User: The target is a nucleoside 2-deoxyribosyltransferase-like protein from Coleophoma: MATSNFTIITATARAPIIQPSIFLAGAISGSWHKDLTNRLSHLPVTILNPLRTDWEAIGEEDIANPEFRKQTEWEMDMQAAADLVVIYFAPEKQAPVSLLELGVCAASRKGTAKEVVICCPKGYWKRGNVQMVCEQFRIKVTEDLEEFFQVVEERMRLLCEK

The starting binder is a nanobody: QVQLQESGGGLVQAGGSLRLSCAASEHTPGIDLMGWFRQAPGKEREFVAAIVSDIDFTYYADSVKGRFTISRDNAKRTQYLQMSSLKPEDTAVYYCAAAEEVTIVNSDEGYDYWGQGTQVTVSS

Folding the sequences together gives this model.
């Protein structure tokens, strides 16, 4: 039996989070959620993944819709609980919710041990705004997925040592 | 209550292939994690492969990566383990497992429901 645990918690499951934990924010683009998860699977970490295959079943994105509320409350709760929040800004996506999430994470991490790592390649339509927010809040920004995965893996490995 | 039934085990020569199937009862809404474990004689049960259907994620033990493929047919409530390039050390009883919530992907304690096992024997 392995002595280290690798855990995946998906929306909207609520299970005890084995630390350290990482929240994967960002729009669906290629296989990056899967690739990062696989990259971290040798570590005793918890992956908090908001993706769903049944997204259309949620219905209207409105505060009055209970399924939408359940999803978004889960996302906010998991981002608050995570030791590391990562956001990938895929160049082909507008990803307005990811911009909102960056702002919330940047502001709420001040004075805490929470870590944030961003990937924002050339071509993202609001790249300059992402860069300025990250500079202001001293958030690590990477420019491609391989660099991103390397930085994230190292951060999670170091969190496992604490 | 979830019931799992494995099939497809058997005797195969080294280098060969087998496809294992695991059927879940039709009354198992909400199963999001399915996996395979194996136990060789005198050894502890070990993780082989898992699939998390909500995020289209598969995960494999290092010993089978590149040789085994897990897949799921939601319409038939069935998962499959395609085993290729089989080696004598793959000989074991293979168990299908499932969980309603994804917690621990690669360990027994992450799974709530277990099949009875199917024997795979790889001869040299």
């Amino acid at each position: 039996m392995a002595t280290s645990n690798f855990t995946i918690i998906t929306a909207t499951a609520r299970a005890p989070i084995i630390q350290p934990s990482i929240f994967l924010a960002g729009a669906i683009s290629g296989s990056w959620h899967k690739d990062l998860t696989n990259r971290l699977s040798h570590l005793p970490v918890t992956i908090l993944n908001p993706l769903r295959t049944d997204w259309e079943a949620i219905g209207e994105e409105d505060i009055a819709n209970p399924e939408f509320r359940k999803q978004t409350e889960w996302e906010m709760d998991m981002q608050a609980a995570a030791d590391l929040v990562v956001i990938y800004f895929a160049p082909e996506k507008q990803a307005p919710v990811s911009l909102l999430e960056l702002g919330v994470c940047a502001a709420s991490r001040k004075g805490t041990a929470k870590e944030v790592v961003i990937c924002c390649p050339k071509g993202y339509w609001k790249r300059g705004n992402v860069q300025m927010v990250c500079e202001q809040f001293r958030i690590k920004v990477t420019e491609d997925l391989e660099e991103f995965f390397q930085v994230v893996e190292e951060r999670m490995r170091l969190l496992c040592e604490k | 209550q979830v019931q799992l039934q494995e099939s497809g085990g058997g005797l195969v020569q080294a280098g060969g292939s087998l496809r294992l199937s695991c059927a879940a009862s039709e009354h198992t809404p909400g199963i999001d994690l399915m996996g395979w474990f194996r136990q060789a004689p005198g050894k502890e049960r070990e993780f082989v492969a898992a699939i998390v259907s909500d995020i289209d994620f598969t995960y494999y033990a290092d010993s089978v990566k590149g040789r085994f493929t897990i897949s799921r047919d939601n319409a038939k409530r069935t998962q499959y383990l395609q085993m290729s390039s089989l080696k004598p050390e793959d000989t074991a009883v293979y168990y299908c497992a499932a969980a309603e919530e994804v917690t621990i992907v690669n360990s027994d304690e992450g799974y709530d429901y277990w099949g009875q096992g199917t024997q795979v024997t790889v001869s040299s």

Where does it sit?

Advisor: The site includes the target's strand from Thr7 to Thr10, the helix face from His33 to Ser41, and nearby loops, including Leu51 to Thr53. The nanobody's CDR3 pairs backbone to backbone with target Phe6 and Ile8, while CDR2 reaches the helix. Numbering is sequential along each chain, without an antibody scheme.

All structures and binding outcomes here are computational predictions, not experimental measurements. Each step changes the parent, meaning the best nanobody so far.

User: The first step is D32N in CDR1, where Asp32 has no steady contact with the target. What happens?

Advisor: The change is expected to enhance affinity and is carried forward. Asn32 hydrogen-bonds to target Thr10. The amide keeps roughly the same shape, drops the charge and adds a hydrogen-bond donor, which probably suits this uncharged neighbor.

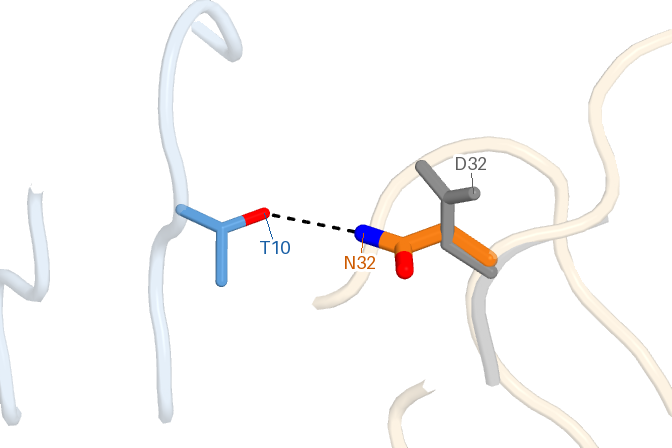
D32N is shown near target Thr10, with the old side chain gray, the new one orange and target residues blue. Only one of the repeated predictions is pictured each time, with dashes for its possible hydrogen bonds; the description keeps to bonds found in a majority of the models.

User: Next come Y59W in CDR2 and T103D in CDR3. Tyr59 lies against target Phe6 and Ser41, hydrogen-bonding to the latter's backbone, and Thr103 pairs its backbone with target Ile8.

Advisor: The calculation strongly disfavors the pair, so the parent stays. No reliable binding arrangement emerges. Tryptophan lacks tyrosine's hydroxyl, and aspartate is a poor strand former that brings charge near a hydrophobic residue. Either could be responsible.

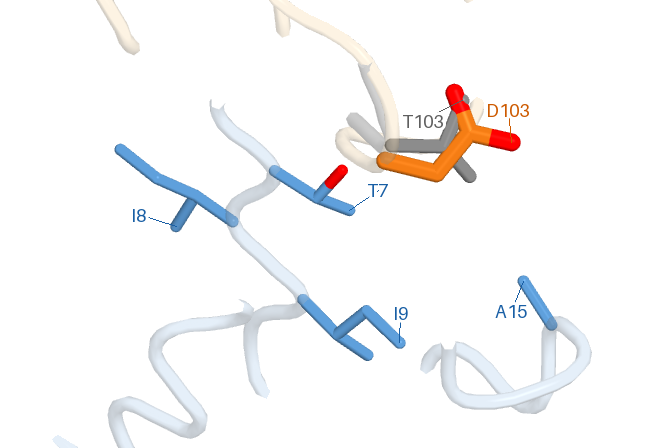
T103D is shown by target Thr7, Ile8, Ile9 and Ala15, with the variant laid onto the parent's pose.

User: What about V52W with S53Y in CDR2? Val52 only grazes target Ile8 and Thr10, and Ser53 grazes target Thr53.

Advisor: Computed binding goes down sharply, and both are dropped. The variant has no dependable placement on the target. Light contact need not mean spare room, and these adjacent aromatic rings may crowd the interface or distort the loop.

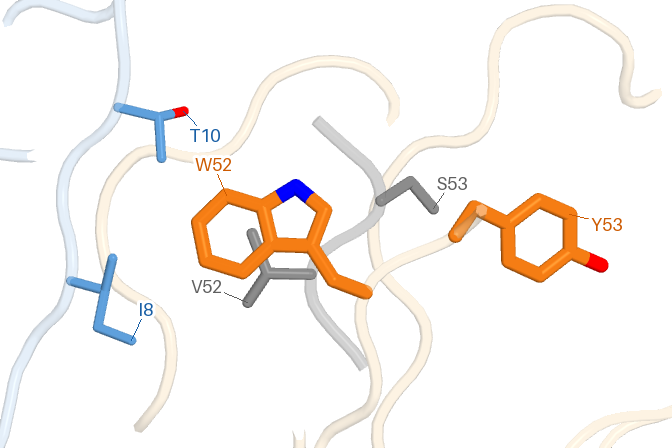
V52W and S53Y are shown near target Ile8 and Thr10.

User: Now T28S in CDR1 and V105L in CDR3. Thr28 has no lasting target contact, while Val105 pairs its backbone with target Phe6 and rests on Ile8.

Advisor: This variant outperforms in silico and becomes the parent. Leu105 keeps the backbone bond and packs against target Phe6, Thr7 and Ile8, although binder Asn106 stops packing on Phe6. Ser28 makes no steady contact either. Leucine's longer reach across the hydrophobic patch is the likelier explanation, though it is not tested alone.

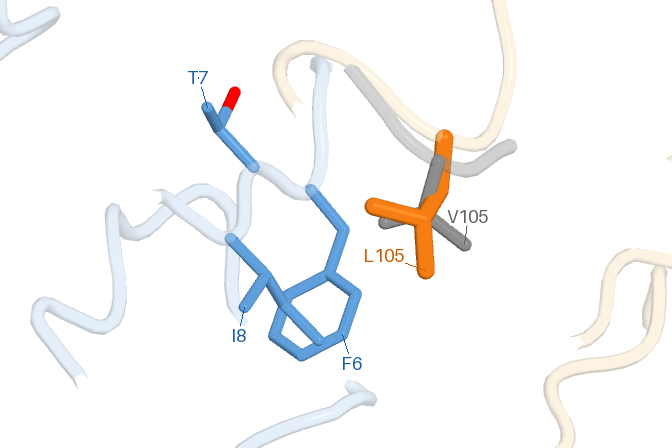
V105L is shown against target Phe6, Thr7 and Ile8.

User: How do S53H in CDR2 and N106S in CDR3 fare? Ser53 brushes target Thr53. Asn106 hydrogen-bonds to the backbone of target Ser4 and Phe6 and leans on Asn5.

Advisor: They are predicted to be deleterious and are not kept. His53 still just brushes the target, and Ser106 only skims target Ser4. Binder Asp54 gains packing on target Arg52, but binder Thr103 loses its backbone bond and Ile104 loses target Asn5 and Ile18. Serine may be too short to replace asparagine's bonds, loosening CDR3.

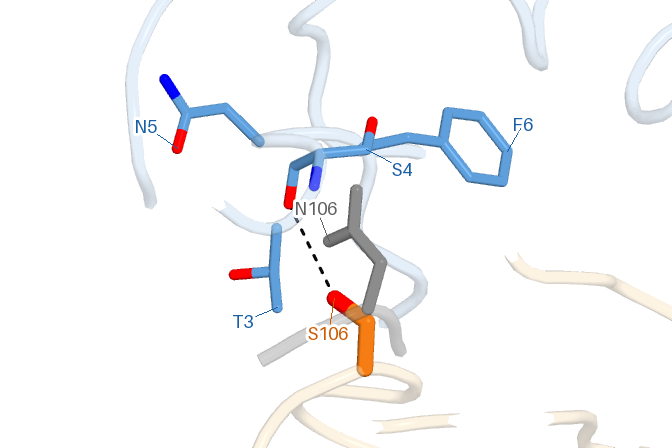
N106S is shown beside target Thr3, Ser4, Asn5 and Phe6.

User: Consider E101I and L105R, both in CDR3. Glu101 rests on target Ala13, and Leu105 covers target Phe6 to Ile8 with its backbone paired to Phe6.

Advisor: These are expected to reduce affinity greatly, leaving the parent in place. The complex cannot be modelled with confidence. Arginine's charge on a hydrophobic patch is a plausible cause, but Ile101 could contribute.

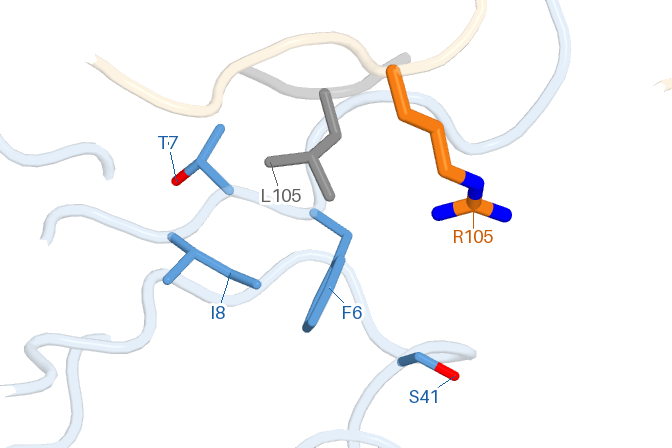
L105R is shown with target Phe6, Thr7, Ile8 and Ser41.

User: And D108E? Asp108, in CDR3, makes no consistent contact with the target.

Advisor: It is predicted to be neutral and is not adopted. Glu108 also stays off the target, so lengthening this acid apparently offers nothing. Binder Ile55 loses contact with target Leu51, with little computed effect.

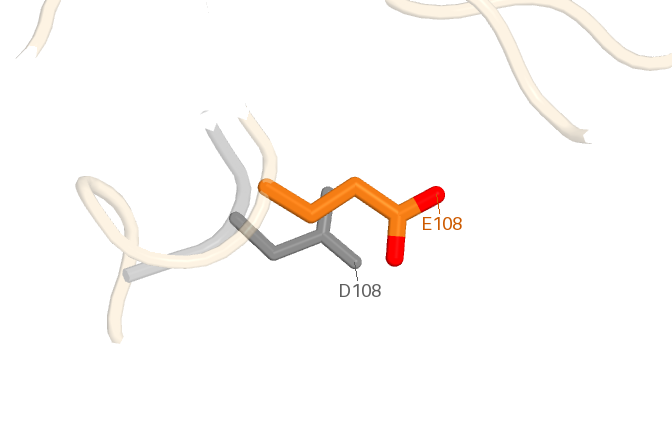
D108E is shown with no target residue close enough to draw.

User: The next step combines T103S and L105N in CDR3. Thr103 and Leu105 pair their backbones with target Ile8 and Phe6 respectively, and Leu105 also packs along that stretch.

Advisor: The variant underperforms badly in silico and is set aside. Ser103 loses its backbone bond and only skims the target. Asn105 touches target Thr7 and Ile8 and hydrogen-bonds to Ile8's backbone, but gives up Phe6. Binder Ile104 and Asn106 lose contacts too. Both new residues are less hydrophobic and less suited to a strand, which may undo the pairing.

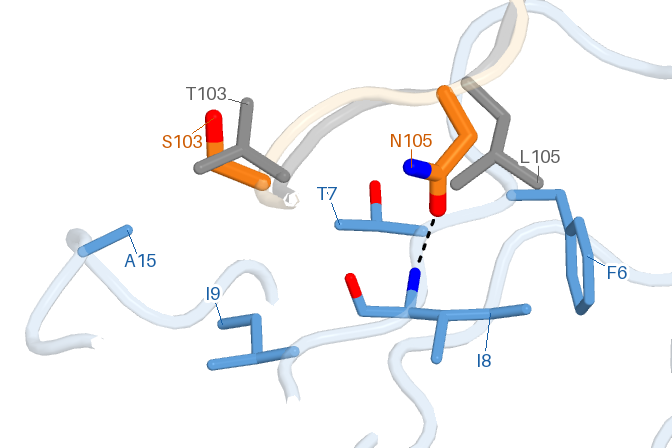
L105N and T103S are shown along target Phe6 to Ile9 and Ala15.

User: What of D54L in CDR2 with V102G in CDR3? Asp54 hydrogen-bonds to target Thr53, and Val102 sits on target Ile8.

Advisor: Computed binding goes down, so neither is retained. The nanobody shifts, with Leu54 packing on target Thr53 and Gly102 forming a backbone bond with target Ala11. Binder Ile55 leaves target Ile8, and binder Asp56 loses its backbone bond to target Lys34. Removing valine's side chain may let CDR3 slide, though the two changes cannot be separated.

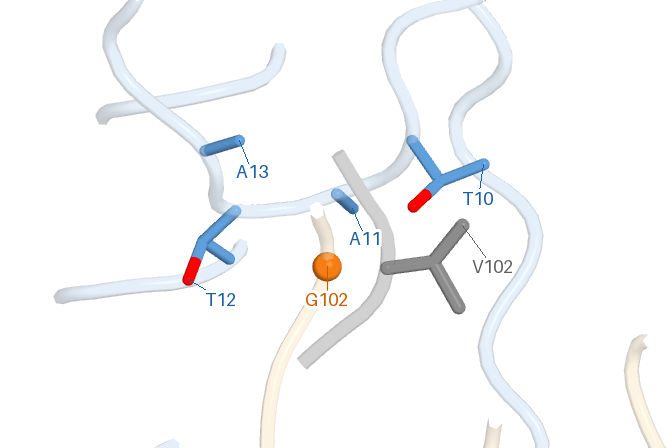
V102G is shown near target Thr10 to Ala13, with the parent laid onto the new pose.

User: Take I55Y alone. Ile55, in CDR2, nestles against target Ile8 and Leu51.

Advisor: The calculation disfavors it, and isoleucine stays. Tyr55 lies against target His33, Lys34 and Thr37, hydrogen-bonding to Thr37, and binder Asp54 gains a bond to target Thr10. However, binder Asn32 loses its bond to Thr10, and binder Asp56 loses both its salt bridge and its backbone bond to Lys34. The ring seems to gain helix contacts by displacing more useful ones.

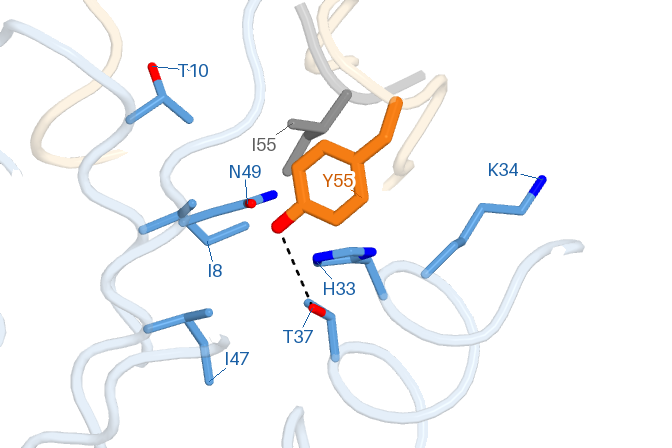
I55Y is shown among target residues including Ile8, Thr10, His33, Lys34 and Thr37.

User: Then D54S in CDR2 and E101Q in CDR3. Asp54 has its hydrogen bond to target Thr53, and Glu101 touches target Ala13.

Advisor: Together they are predicted to be beneficial, giving a new parent. Ser54 packs against target Leu51 and Arg52, while Gln101 keeps Ala13 and hydrogen-bonds to target Thr12. Binder Ile55 and Phe57 gain helix contacts, and Asn32 trades its Thr10 bond for packing on target Thr53. Ile55's contact with Ile8 and Asp56's backbone bond are lost. Neutral polar groups may settle against these loops more easily than acids, but neither change can take sole credit.

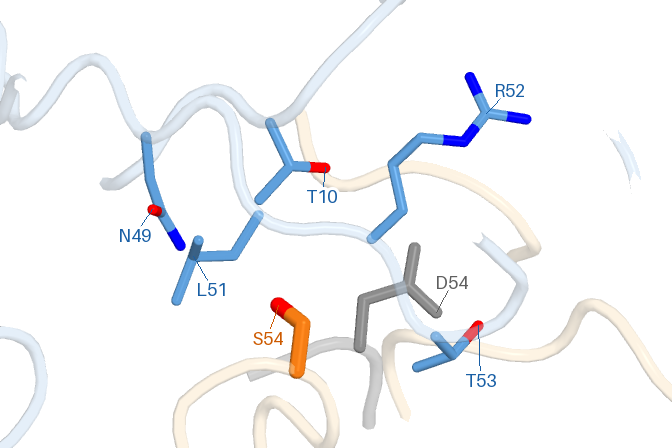
D54S is shown near target Thr10, Asn49, Leu51, Arg52 and Thr53.

User: How about V52M in CDR2 with V102N in CDR3? Val52 lightly touches target Ile8 and Thr10. Val102 packs on both and hydrogen-bonds to Thr10 through its backbone.

Advisor: A large drop in affinity is expected, so the parent stands. Met52 does pack on Ile8 and Thr10, but Asn102 only grazes target Ile8 and Ile9, and binder Gln101 loses its bond to target Thr12. As with the glycine variant, this suggests that valine's branched, hydrophobic side chain helps hold CDR3 on the strand.

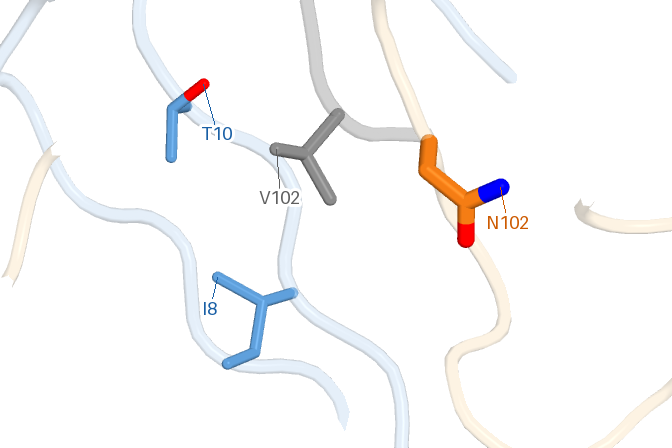
V102N is shown beside target Ile8 and Thr10.

User: Next are N32L in CDR1 and S107D in CDR3. Asn32 rests against target Thr53, and Ser107 has no stable target contact.

Advisor: The pair is predicted to be strongly deleterious and is discarded. Leu32 makes only glancing contact with Thr53, and Asp107 stays off the target. Binder Ser54 loses target Leu51 and Arg52, while Ile55 trades target Thr37 for Ile8. A small polar residue at 32 may help position CDR2, although the added charge could also matter.

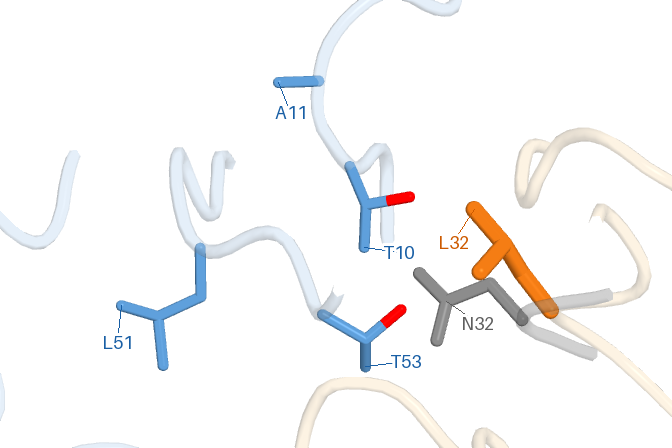
N32L is shown near target Thr10, Ala11, Leu51 and Thr53.

User: What happens with N32Y in CDR1 and D56N in CDR2? Asn32 touches target Thr53, and Asp56 forms a salt bridge with target Lys34.

Advisor: Computed binding falls steeply, and neither goes forward. Both new side chains lack steady target contacts, and the nanobody moves. Binder Ile55 and Tyr59 pick up contacts, but Ser54 again loses target Leu51 and Arg52. Asparagine cannot form the salt bridge, and tyrosine may be too bulky at 32, so both are suspects.

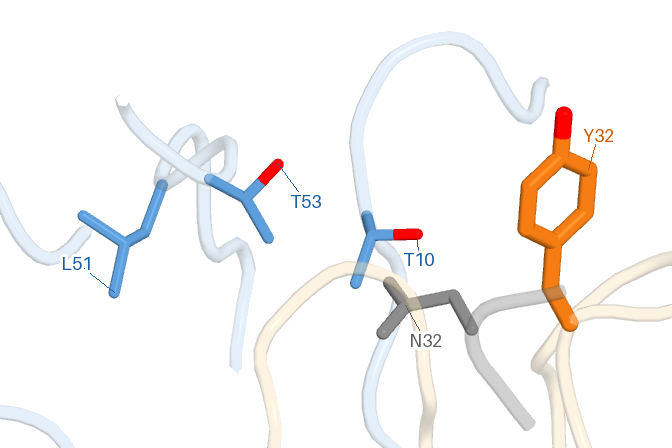
N32Y is shown with target Thr10, Leu51 and Thr53.

User: Now G30S in CDR1 and S53Q in CDR2. Both Gly30 and Ser53 just brush target Thr53.

Advisor: The calculation favors this pair, and both are kept. Gln53 packs on target Thr53, while Ser30 has no steady contact. Binder Asn32 regains its hydrogen bond to target Thr10, and Ser54 bonds to the backbone of target Leu51. Flexible glutamine may fit where the earlier rings did not, and Ser30 might steady CDR1.

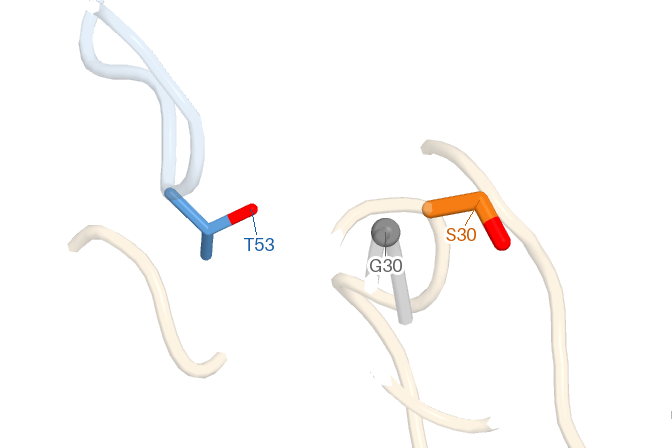
G30S is shown near target Thr53.

User: Which design is best overall?

Advisor: The one carrying T28S, G30S, D32N, S53Q, D54S, E101Q and V105L. It far outperforms the start in silico, with a confidently predicted interface.

Its sequence is: QVQLQESGGGLVQAGGSLRLSCAASEHSPSINLMGWFRQAPGKEREFVAAIVQSIDFTYYADSVKGRFTISRDNAKRTQYLQMSSLKPEDTAVYYCAAAEQVTILNSDEGYDYWGQGTQVTVSS

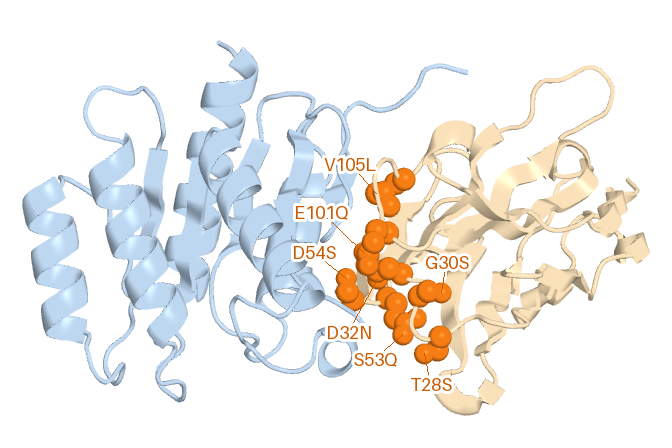
The final complex is shown with the target pale blue, the binder pale orange and the side chains that differ from the start as orange spheres.

User: So what does this target want from a binder?

Advisor: The predictions favor hydrophobic cover for target Phe6, Ile8 and Thr10, supplied by binder Val102 and Leu105 alongside backbone hydrogen bonds to the strand. At the target's helix they favor compact, aliphatic Ile55 and acidic Asp56 facing Lys34. Binder Phe57 spans strand and helix, though it is never varied, and aromatic Tyr59 also covers Phe6. Near the target's Thr10 to Ala13 and Leu51 to Thr53, they favor neutral polar side chains: binder Asn32, Gln53, Ser54 and Gln101.

They disfavor glycine or asparagine at binder position 102, aspartate or serine at 103, polar or charged residues at 105, serine at 106, and rings at 32, 52, 53 or 55. Most of these preferences come from paired changes, so the role of any one residue remains an inference.